User: The target is a Phytohabitans nucleoside 2-deoxyribosyltransferase: MTPIVYVIMPVGSDPAYERRRAAIERVTATLGLAALLPADRLHAEMPFDLDHARRDLRRARVVVADLTLERPSCYYEVGLAQALSRRVVLVAERGTAIHQAHDRDKVIFYDSLDDLSAKLTKVLRPIATAAAKATTKAPAKAAGI
The starting design is an 83-residue minibinder: SKLFKMLKLDKKEAKLLSEFFKEARKELKKQGVSIEDYKEAFKVMDKVIEKFVNENIKDPKAQQNFIVLFARALGMLFVLLFD

Folding the sequences together gives this model.
């Protein structure tokens, strides 16, 4: 099965949503990963549908969270993901004031959607490579005997 | 766990908190406290926190930090109590 990237990002009242979503989807598709976007999770009315979020987060290979606009609903899902021991990759538009001081050194700031795409590709490629090796399930030792 | 490292707990503190949450989950189950009960409490707290912060904290930077810290903490707490 295609490895899942759980995507946390602003949806409501964000005029850049569709372009940001498309950029992330293109990166994951290029790497052979499947983006699970906010609209795909069936809890759009309430980002707090914890049972669905928990099931999806347990299936995710990695989490990408865009903290642009610093939405409380996004931070809620980041808290869920972190408590479930998911690896969370934090991104934000350059100039976003990240108020959680501990996060500032870990946030990958991007200057454009092309820059976002390049930086996410760098971070996600090793994860995609590791997933591809696991999927082939051909242990070199067993094959070489 | 990674969460306990994020909170900068030493090994003894992390072990005690882990044991505490195991007992808390057991007691919540025994008392019949459900995920639905937590969801209802969360809806109330989410509504209250924004109003409270806007009325009682003047510094916009402190307001935003408190709101997002609390949201993150609620997400973590759900997992600790019900996962």
């Amino acid at each position: 099965m295609t490895p899942i990237v759980y995507v946390i990002m602003p949806v409501g009242s964000d005029p850049a949503y569709e372009r940001r979503r498309a950029a992330i989807e293109r990166v994951t598709a290029t790497l052979g990963l499947a983006a699970l976007l906010p609209a795909d999770r069936l809890h759009a009315e309430m980002p707090f549908d914890l049972d669905h979020a928990r099931r999806d987060l347990r299936r995710a290979r990695v989490v990408v969270a865009d903290l642009t606009l610093e939405r409380p609903s996004c931070y809620y899902e980041v808290g869920l993901a972190q408590a479930l021991s998911r690896r969370v990759v934090l991104v934000a538009e350059r100039g976003t004031a990240i108020h959680q001081a501990h996060d500032r050194d870990k946030v990958i700031f991007y200057d454009s959607l092309d820059d976002l795409s390049a930086k996410l590709t760098k971070v996600l490629r090793p994860i995609a490579t590791a997933a591809a090796k696991a999927t082939t399930k051909a242990p070199a030792k067993a094959a070489g005997i | 766990s990674k969460l306990f490292k994020m909170l900068k707990l030493d090994k003894k503190e992390a072990k005690l908190l882990s044991e505490f949450f195991k007992e808390a989950r057991k007691e919540l189950k025994k008392q019949g406290v459900s995920i639905e009960d937590y969801k209802e409490a969360f809806k109330v707290m989410d509504k209250v926190i924004e109003k409270f912060v806007n009325e009682n904290i003047k510094d916009p930077k402190a307001q935003q930090n408190f709101i997002v810290l609390f949201a993150r903490a609620l997400g973590m707490l759900f997992v600790l109590l019900f996962d």
Where do they meet?

Model: Mainly the binder's fourth helix lies along the target's helical stretch from P72 to L84, flanked by target loops carrying F48, E70, H99 and Q100. Every structure and binding outcome here is computed, not measured. Each mutant is made from the baseline, the best design so far.

User: Binder Q64 hydrogen-bonds to the backbone of target E70 and rests against H99. True or false: the Q64->A mutant is predicted to bind less tightly than the baseline.

Model: True, it is predicted to bind far less tightly, with no reliable placement on the target. Alanine has neither glutamine's reach nor its amide, so the lost hydrogen bond probably matters.

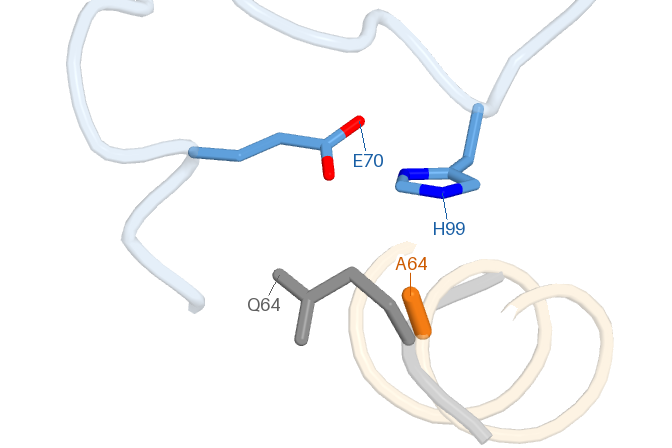
Q64->A beside target E70 and H99, with the old side chain gray, the new one orange and target residues blue. Only one of the repeated predictions is pictured each time, with dashes for its possible hydrogen bonds; only those that persist from model to model count as bonds in the text.

User: Next is L69->F + R72->K + L74->G + M76->H. On the target, L69 touches Q100; R72 engages Y75, Q82 and D103; L74 meets Y76; and M76 covers G79, Q82 and A83. Would one expect poorer binding?

Model: Yes, much weaker binding is predicted, and the pose is uncertain. Glycine may loosen the helix and lysine offers fewer hydrogen bonds, but no mutation can be singled out.

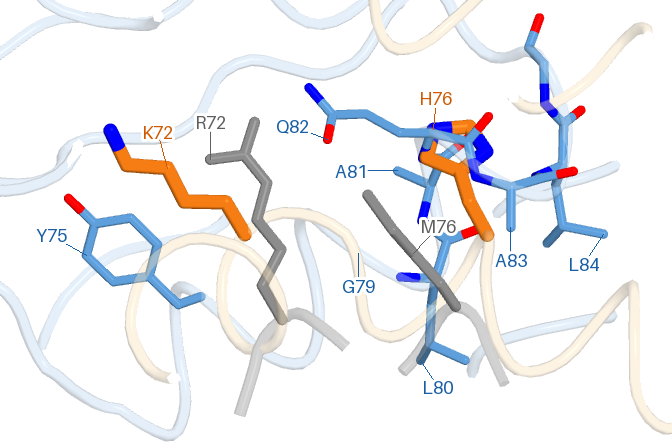
R72->K and M76->H overlaid on the baseline pose, near target Y75, G79, Q82 and A83.

User: Binder L3 touches target A83, K39 touches F48, Q64 bonds to E70, and F82 grazes R54. True or false: L3->R + K39->R + Q64->T + F82->V costs predicted binding.

Model: True, a large loss is predicted, without a settled pose. Threonine, like alanine, may be too short to reach the target's backbone, though the other mutations could contribute.

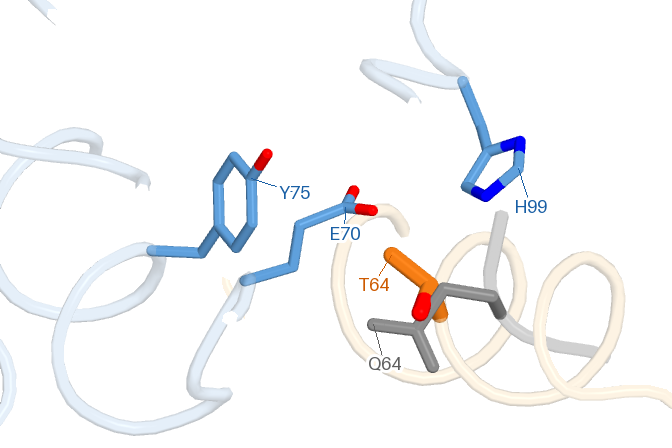
Q64->T near target E70, Y75 and H99.

User: Binder A71 sits against target P72, R72 against Y75, F78 against L50 and L80, and F82 at the edge of R54. Does A71->I + R72->H + F78->V + F82->Y undermine the baseline?

Model: Yes, severely, according to the prediction, which leaves the docking unresolved. Crowding at binder position 71, shorter reach at 72 and less hydrophobic coverage at 78 are all plausible causes.

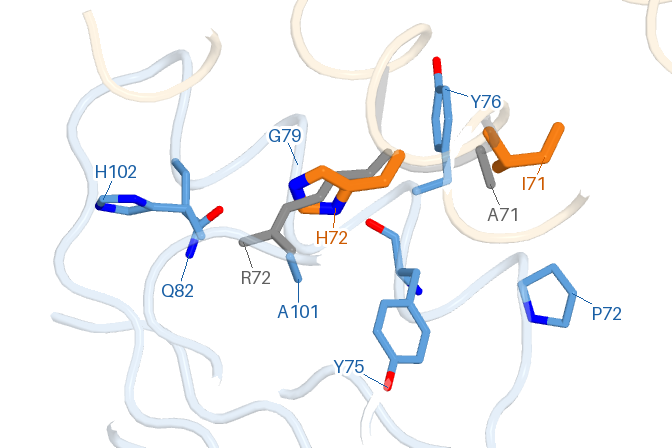
R72->H and A71->I near target P72, Y75, Y76 and Q82.

User: If A71->D alone replaces the methyl group facing target P72, is the complex more or less stable?

Model: Far less stable in the model, with no dependable arrangement. Aspartate probably pays heavily for shedding water beside a nonpolar proline ring, and it also favors helices less than alanine does.

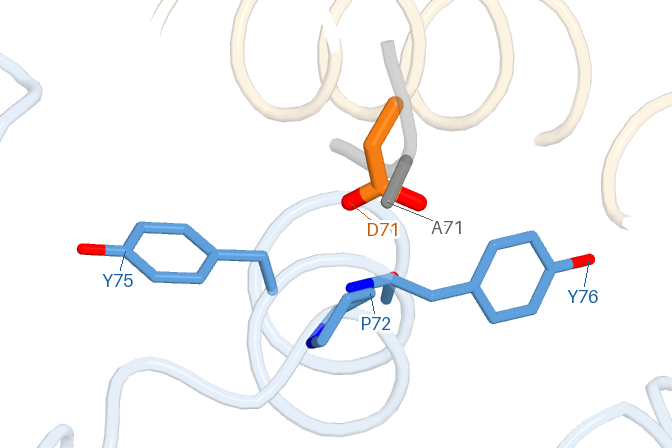
A71->D overlaid on the baseline pose, near target P72, Y75 and Y76.

User: Binder R72 lies on target Y75, hydrogen-bonds to Q82 and forms a salt bridge with D103. Does R72->F give the target a stronger partner?

Model: No, a weaker one is predicted, and its position is unclear. A phenyl ring could lie against tyrosine, but it supplies neither charge nor hydrogen bonds, which this partly polar spot seems to want.

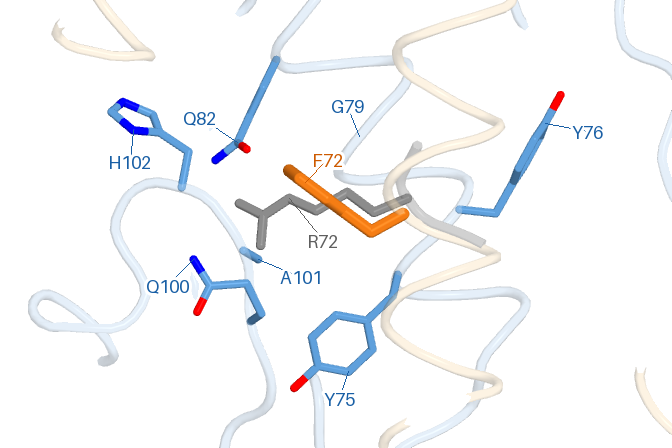
R72->F near target Y75, Q82 and Q100.

User: Binder K39 contacts target F48, K43 has no lasting partner, A71 meets P72, and F78 covers L50 and L80. True or false: K39->V + K43->R + A71->G + F78->E is expected to bind less tightly.

Model: True, predicted binding is weaker, and no pose is convincing. Glutamate would bring charge to a leucine patch and glycine removes a packing methyl, so either or both may be responsible.

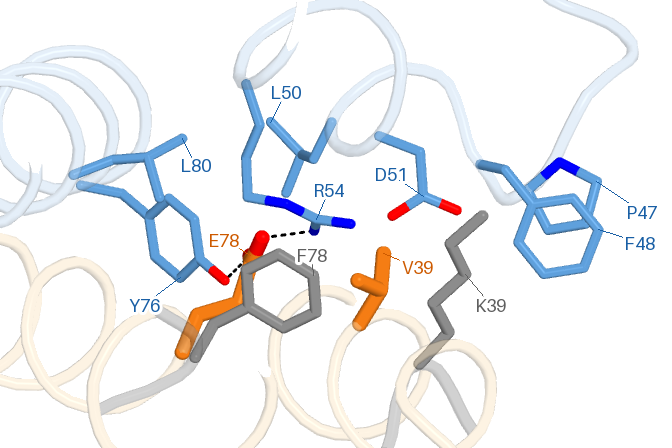
F78->E and K39->V near target F48, L50 and L80.

User: Consider L3->W + K61->T + R72->N + V79->Y. On the target, L3 touches A83, K61 touches H99, R72 spans Y75, Q82 and D103, and V79 nestles among L80, A83 and L84. Should we expect poorer binding?

Model: Yes, far poorer binding is expected, with the binder's placement in doubt. Tyrosine may overfill valine's niche, and asparagine lacks arginine's reach and charge.

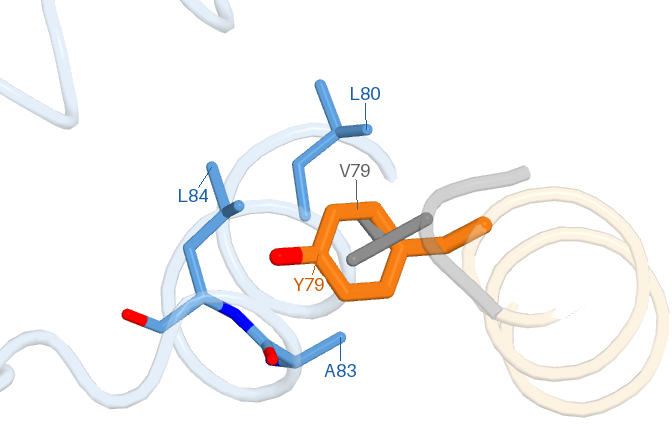
V79->Y overlaid on the baseline pose, near target L80, A83 and L84.

User: Binder M6 touches target Q82, K39 touches F48, N65 contacts H99 and bonds to Q100, and V68 rests on Y75 and Q100. True or false: M6->Y + K39->Y + N65->H + V68->M costs binding in the model.

Model: True, the computed loss is large, and no clear complex emerges. Every replacement is bulkier, which might push the helix away from the target's H99 loop, but the cause is not isolated.

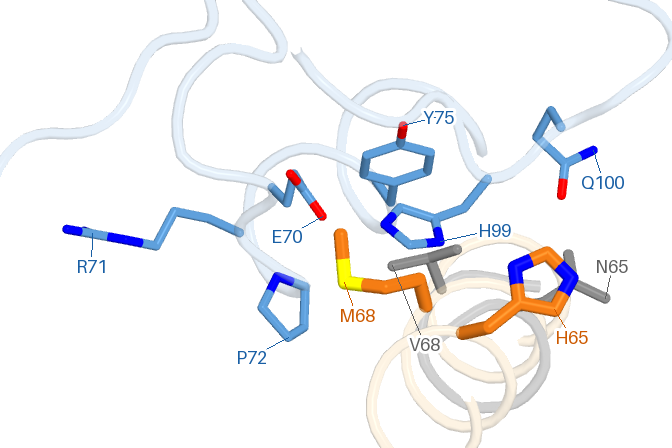
V68->M and N65->H near target Y75, H99 and Q100.

User: Binder M76 covers target G79, Q82 and A83. Does M76->I undermine the baseline?

Model: No, it builds on it, with a large predicted gain, and becomes the new baseline. I76 keeps target G79 and A83 while leaving Q82. These small residues offer a shallow surface that compact isoleucine may fit better than long, flexible methionine. Elsewhere, binder M6 replaces L3 against target A83, Y38 bonds to the backbone of L50, and F78 trades L80 for Y76, suggesting that the whole interface resettles.

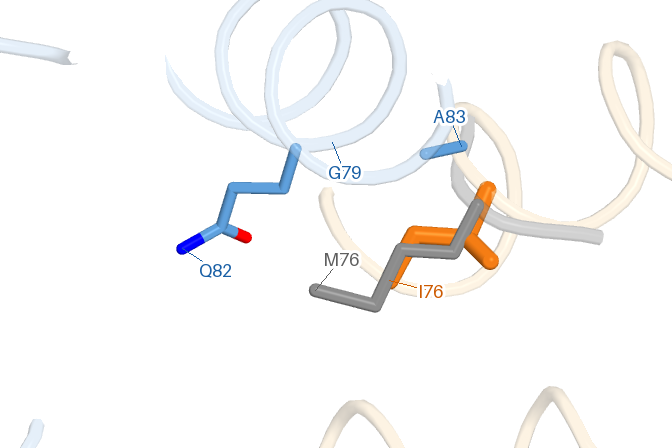
M76->I near target G79, Q82 and A83.

User: Binder L7 brushes target H102, L69 touches Q100, F78 now lies on Y76, and V79 sits among L80, A83 and L84. With L7->H + L69->Q + F78->I + V79->Y, is the complex more or less stable?

Model: Much less stable by prediction, with no trustworthy pose. Tyrosine at binder position 79 again accompanies a loss, consistent with crowding, although removing the ring at 78 could also hurt.

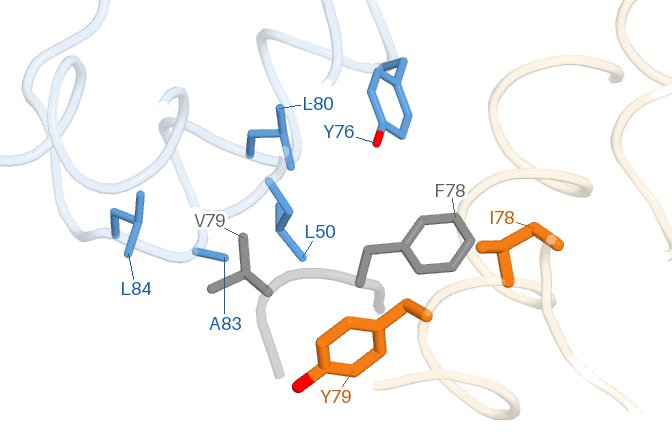
V79->Y and F78->I overlaid on the baseline pose, near target Y76, L80, A83 and L84.

User: In this baseline, binder F42 touches target Y76, K61 skims H99, and K12 and L81 make no consistent contact. Does K12->S + F42->Y + K61->R + L81->V make a stronger partner?

Model: Yes, a stronger one is predicted, and all four mutations carry forward. Y42 rests on target M46 and P47, R61 forms a salt bridge with E70, and S12 and V81 stay clear. Binder Q64 loses its contact with H99, and N65 its bonds to Q100. The new charge pair and loop packing may outweigh those losses, but neither is tested alone.

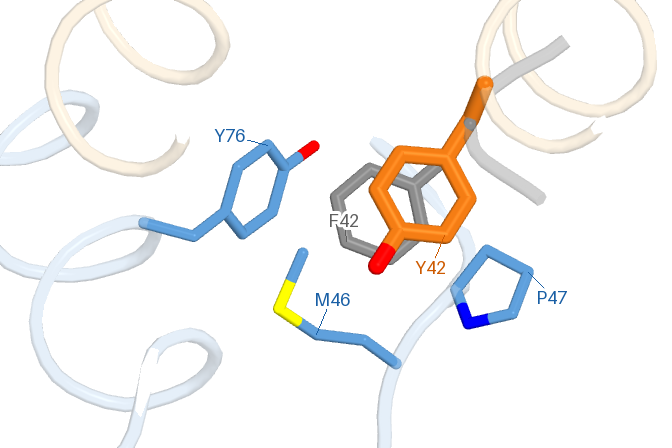
F42->Y near target M46, P47 and Y76.

User: Now binder K39 grazes target D49, A71 meets P72 and Y76, R72 lies on Y75 and bonds to Q82 and Q100, and F82 touches L50. True or false: K39->R + A71->L + R72->M + F82->H is predicted to bind less tightly.

Model: True, it is modelled as weaker. R39 only skims the target's F48 loop, L71 adds M46, and H82 keeps L50 and gains a backbone hydrogen bond with R54. M72 contacts Y75, V78, G79 and A101 without arginine's hydrogen bonds, and binder Q64 releases E70. The added packing apparently cannot repay the lost polar contacts.

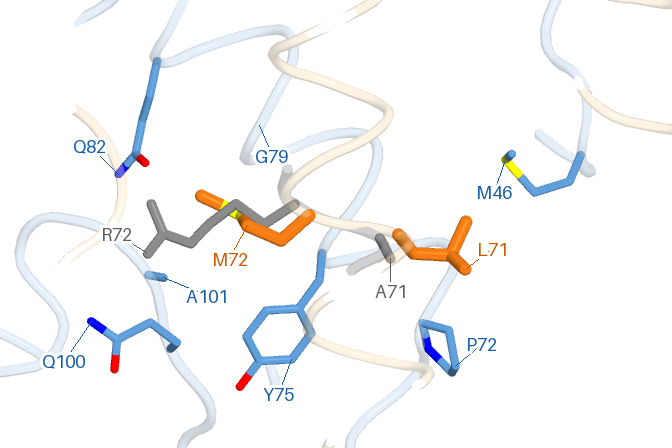
R72->M and A71->L near target M46, P72, Y75 and Q82.

User: Binder K8 has no regular partner, N65 bonds to target H99, L69 brushes Q100, and F78 covers L50 and Y76. Would one expect poorer binding from K8->L + N65->A + L69->T + F78->Y?

Model: Yes, much poorer binding is expected. L8 reaches target H102 and T69 bonds to Q100, but A65 merely touches H99, and Y78 shifts from Y76 toward R54 and L80. Binder Y38 swaps its bond to L50 for one to Y76, and R61 loses E70. Despite the new contacts, this rearrangement seems to cost more valuable ones.

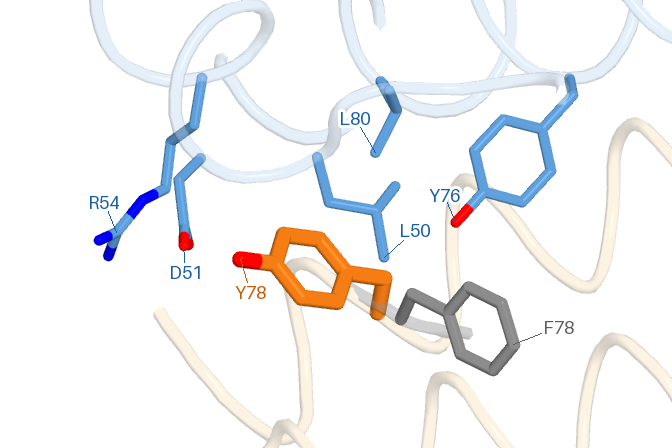
F78->Y near target L50, R54, Y76 and L80.

User: Binder Y38 bonds to target L50, R72 bonds to Q82 and Q100, G75 lightly contacts Y76, G79 and L80, and D83 pairs with R58. True or false: Y38->I + R72->K + G75->Q + D83->E costs computed binding.

Model: True, a large loss is predicted, and the pose becomes doubtful. Isoleucine has no hydroxyl for that bond, and glutamine may not fit where glycine lets the helices approach. Keeping both charges is not enough to protect this combination.

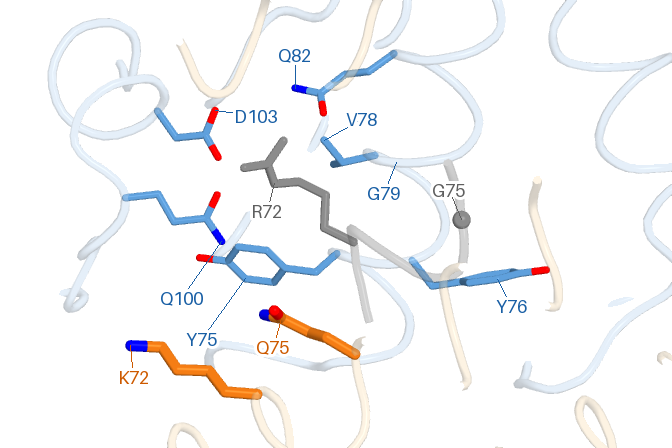
R72->K and G75->Q overlaid on the baseline pose, near target Y75, Y76, G79 and Q82.

User: Does R72->H alone, replacing the side chain that engages target Y75, Q82 and Q100, undermine the baseline?

Model: Yes, heavily, in the prediction, with no firm placement. Histidine is shorter and mostly uncharged, so it probably cannot span those partners. Every mutant that replaces this arginine fares worse in the model.

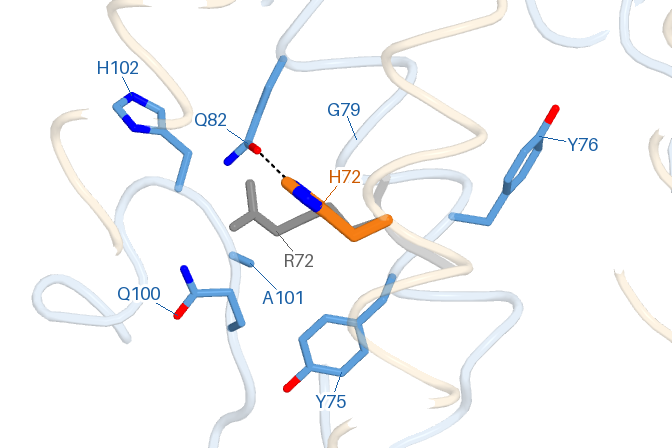
R72->H near target Y75, Q82 and Q100.

User: Binder F82 rests on target L50. With F82->L, is the complex more or less stable?

Model: About equally stable in the model, so the baseline keeps F82. Leucine still touches target L50, suggesting that this contact needs no aromatic ring.

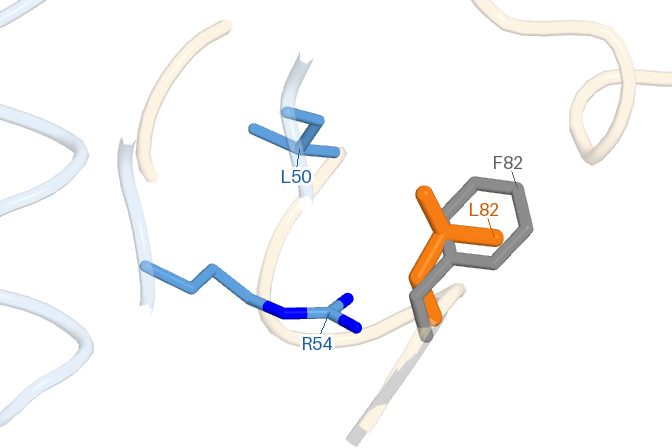
F82->L near target L50 and R54.

User: Which design is best overall?

Model: The one combining M76->I with K12->S + F42->Y + K61->R + L81->V, predicted to bind far better than the start, with a confidently modelled interface: SKLFKMLKLDKSEAKLLSEFFKEARKELKKQGVSIEDYKEAYKVMDKVIEKFVNENIKDPRAQQNFIVLFARALGILFVLVFD

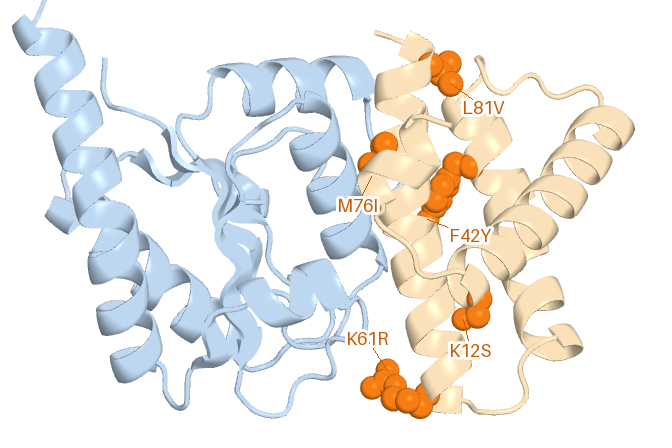
The final complex, with the target pale blue, the binder pale orange and side chains that differ from the start as orange spheres.

User: What does this target want from a binder?

Model: The predictions favor a closely fitting helix with polar anchors. The firmest evidence, from single mutations, supports binder I76 over target G79 and A83, R72 across Y75, Q82 and Q100, Q64 reaching the backbone of E70, and A71 rather than an acid beside P72.

Combined mutations suggest, less certainly, keeping binder V68, G75 and V79 compact, F78 against target L50 and Y76, and hydrogen bonds from Y38 to L50 and N65 to H99. Around the rim, the best design pairs binder R61 with target E70 and D83 with R58, and lays Y42 on M46 and P47. Binder position 82 accepts phenylalanine or leucine.

The predictions disfavor shortening Q64, replacing R72, putting charge against nonpolar patches, and adding bulk where the helices meet closely.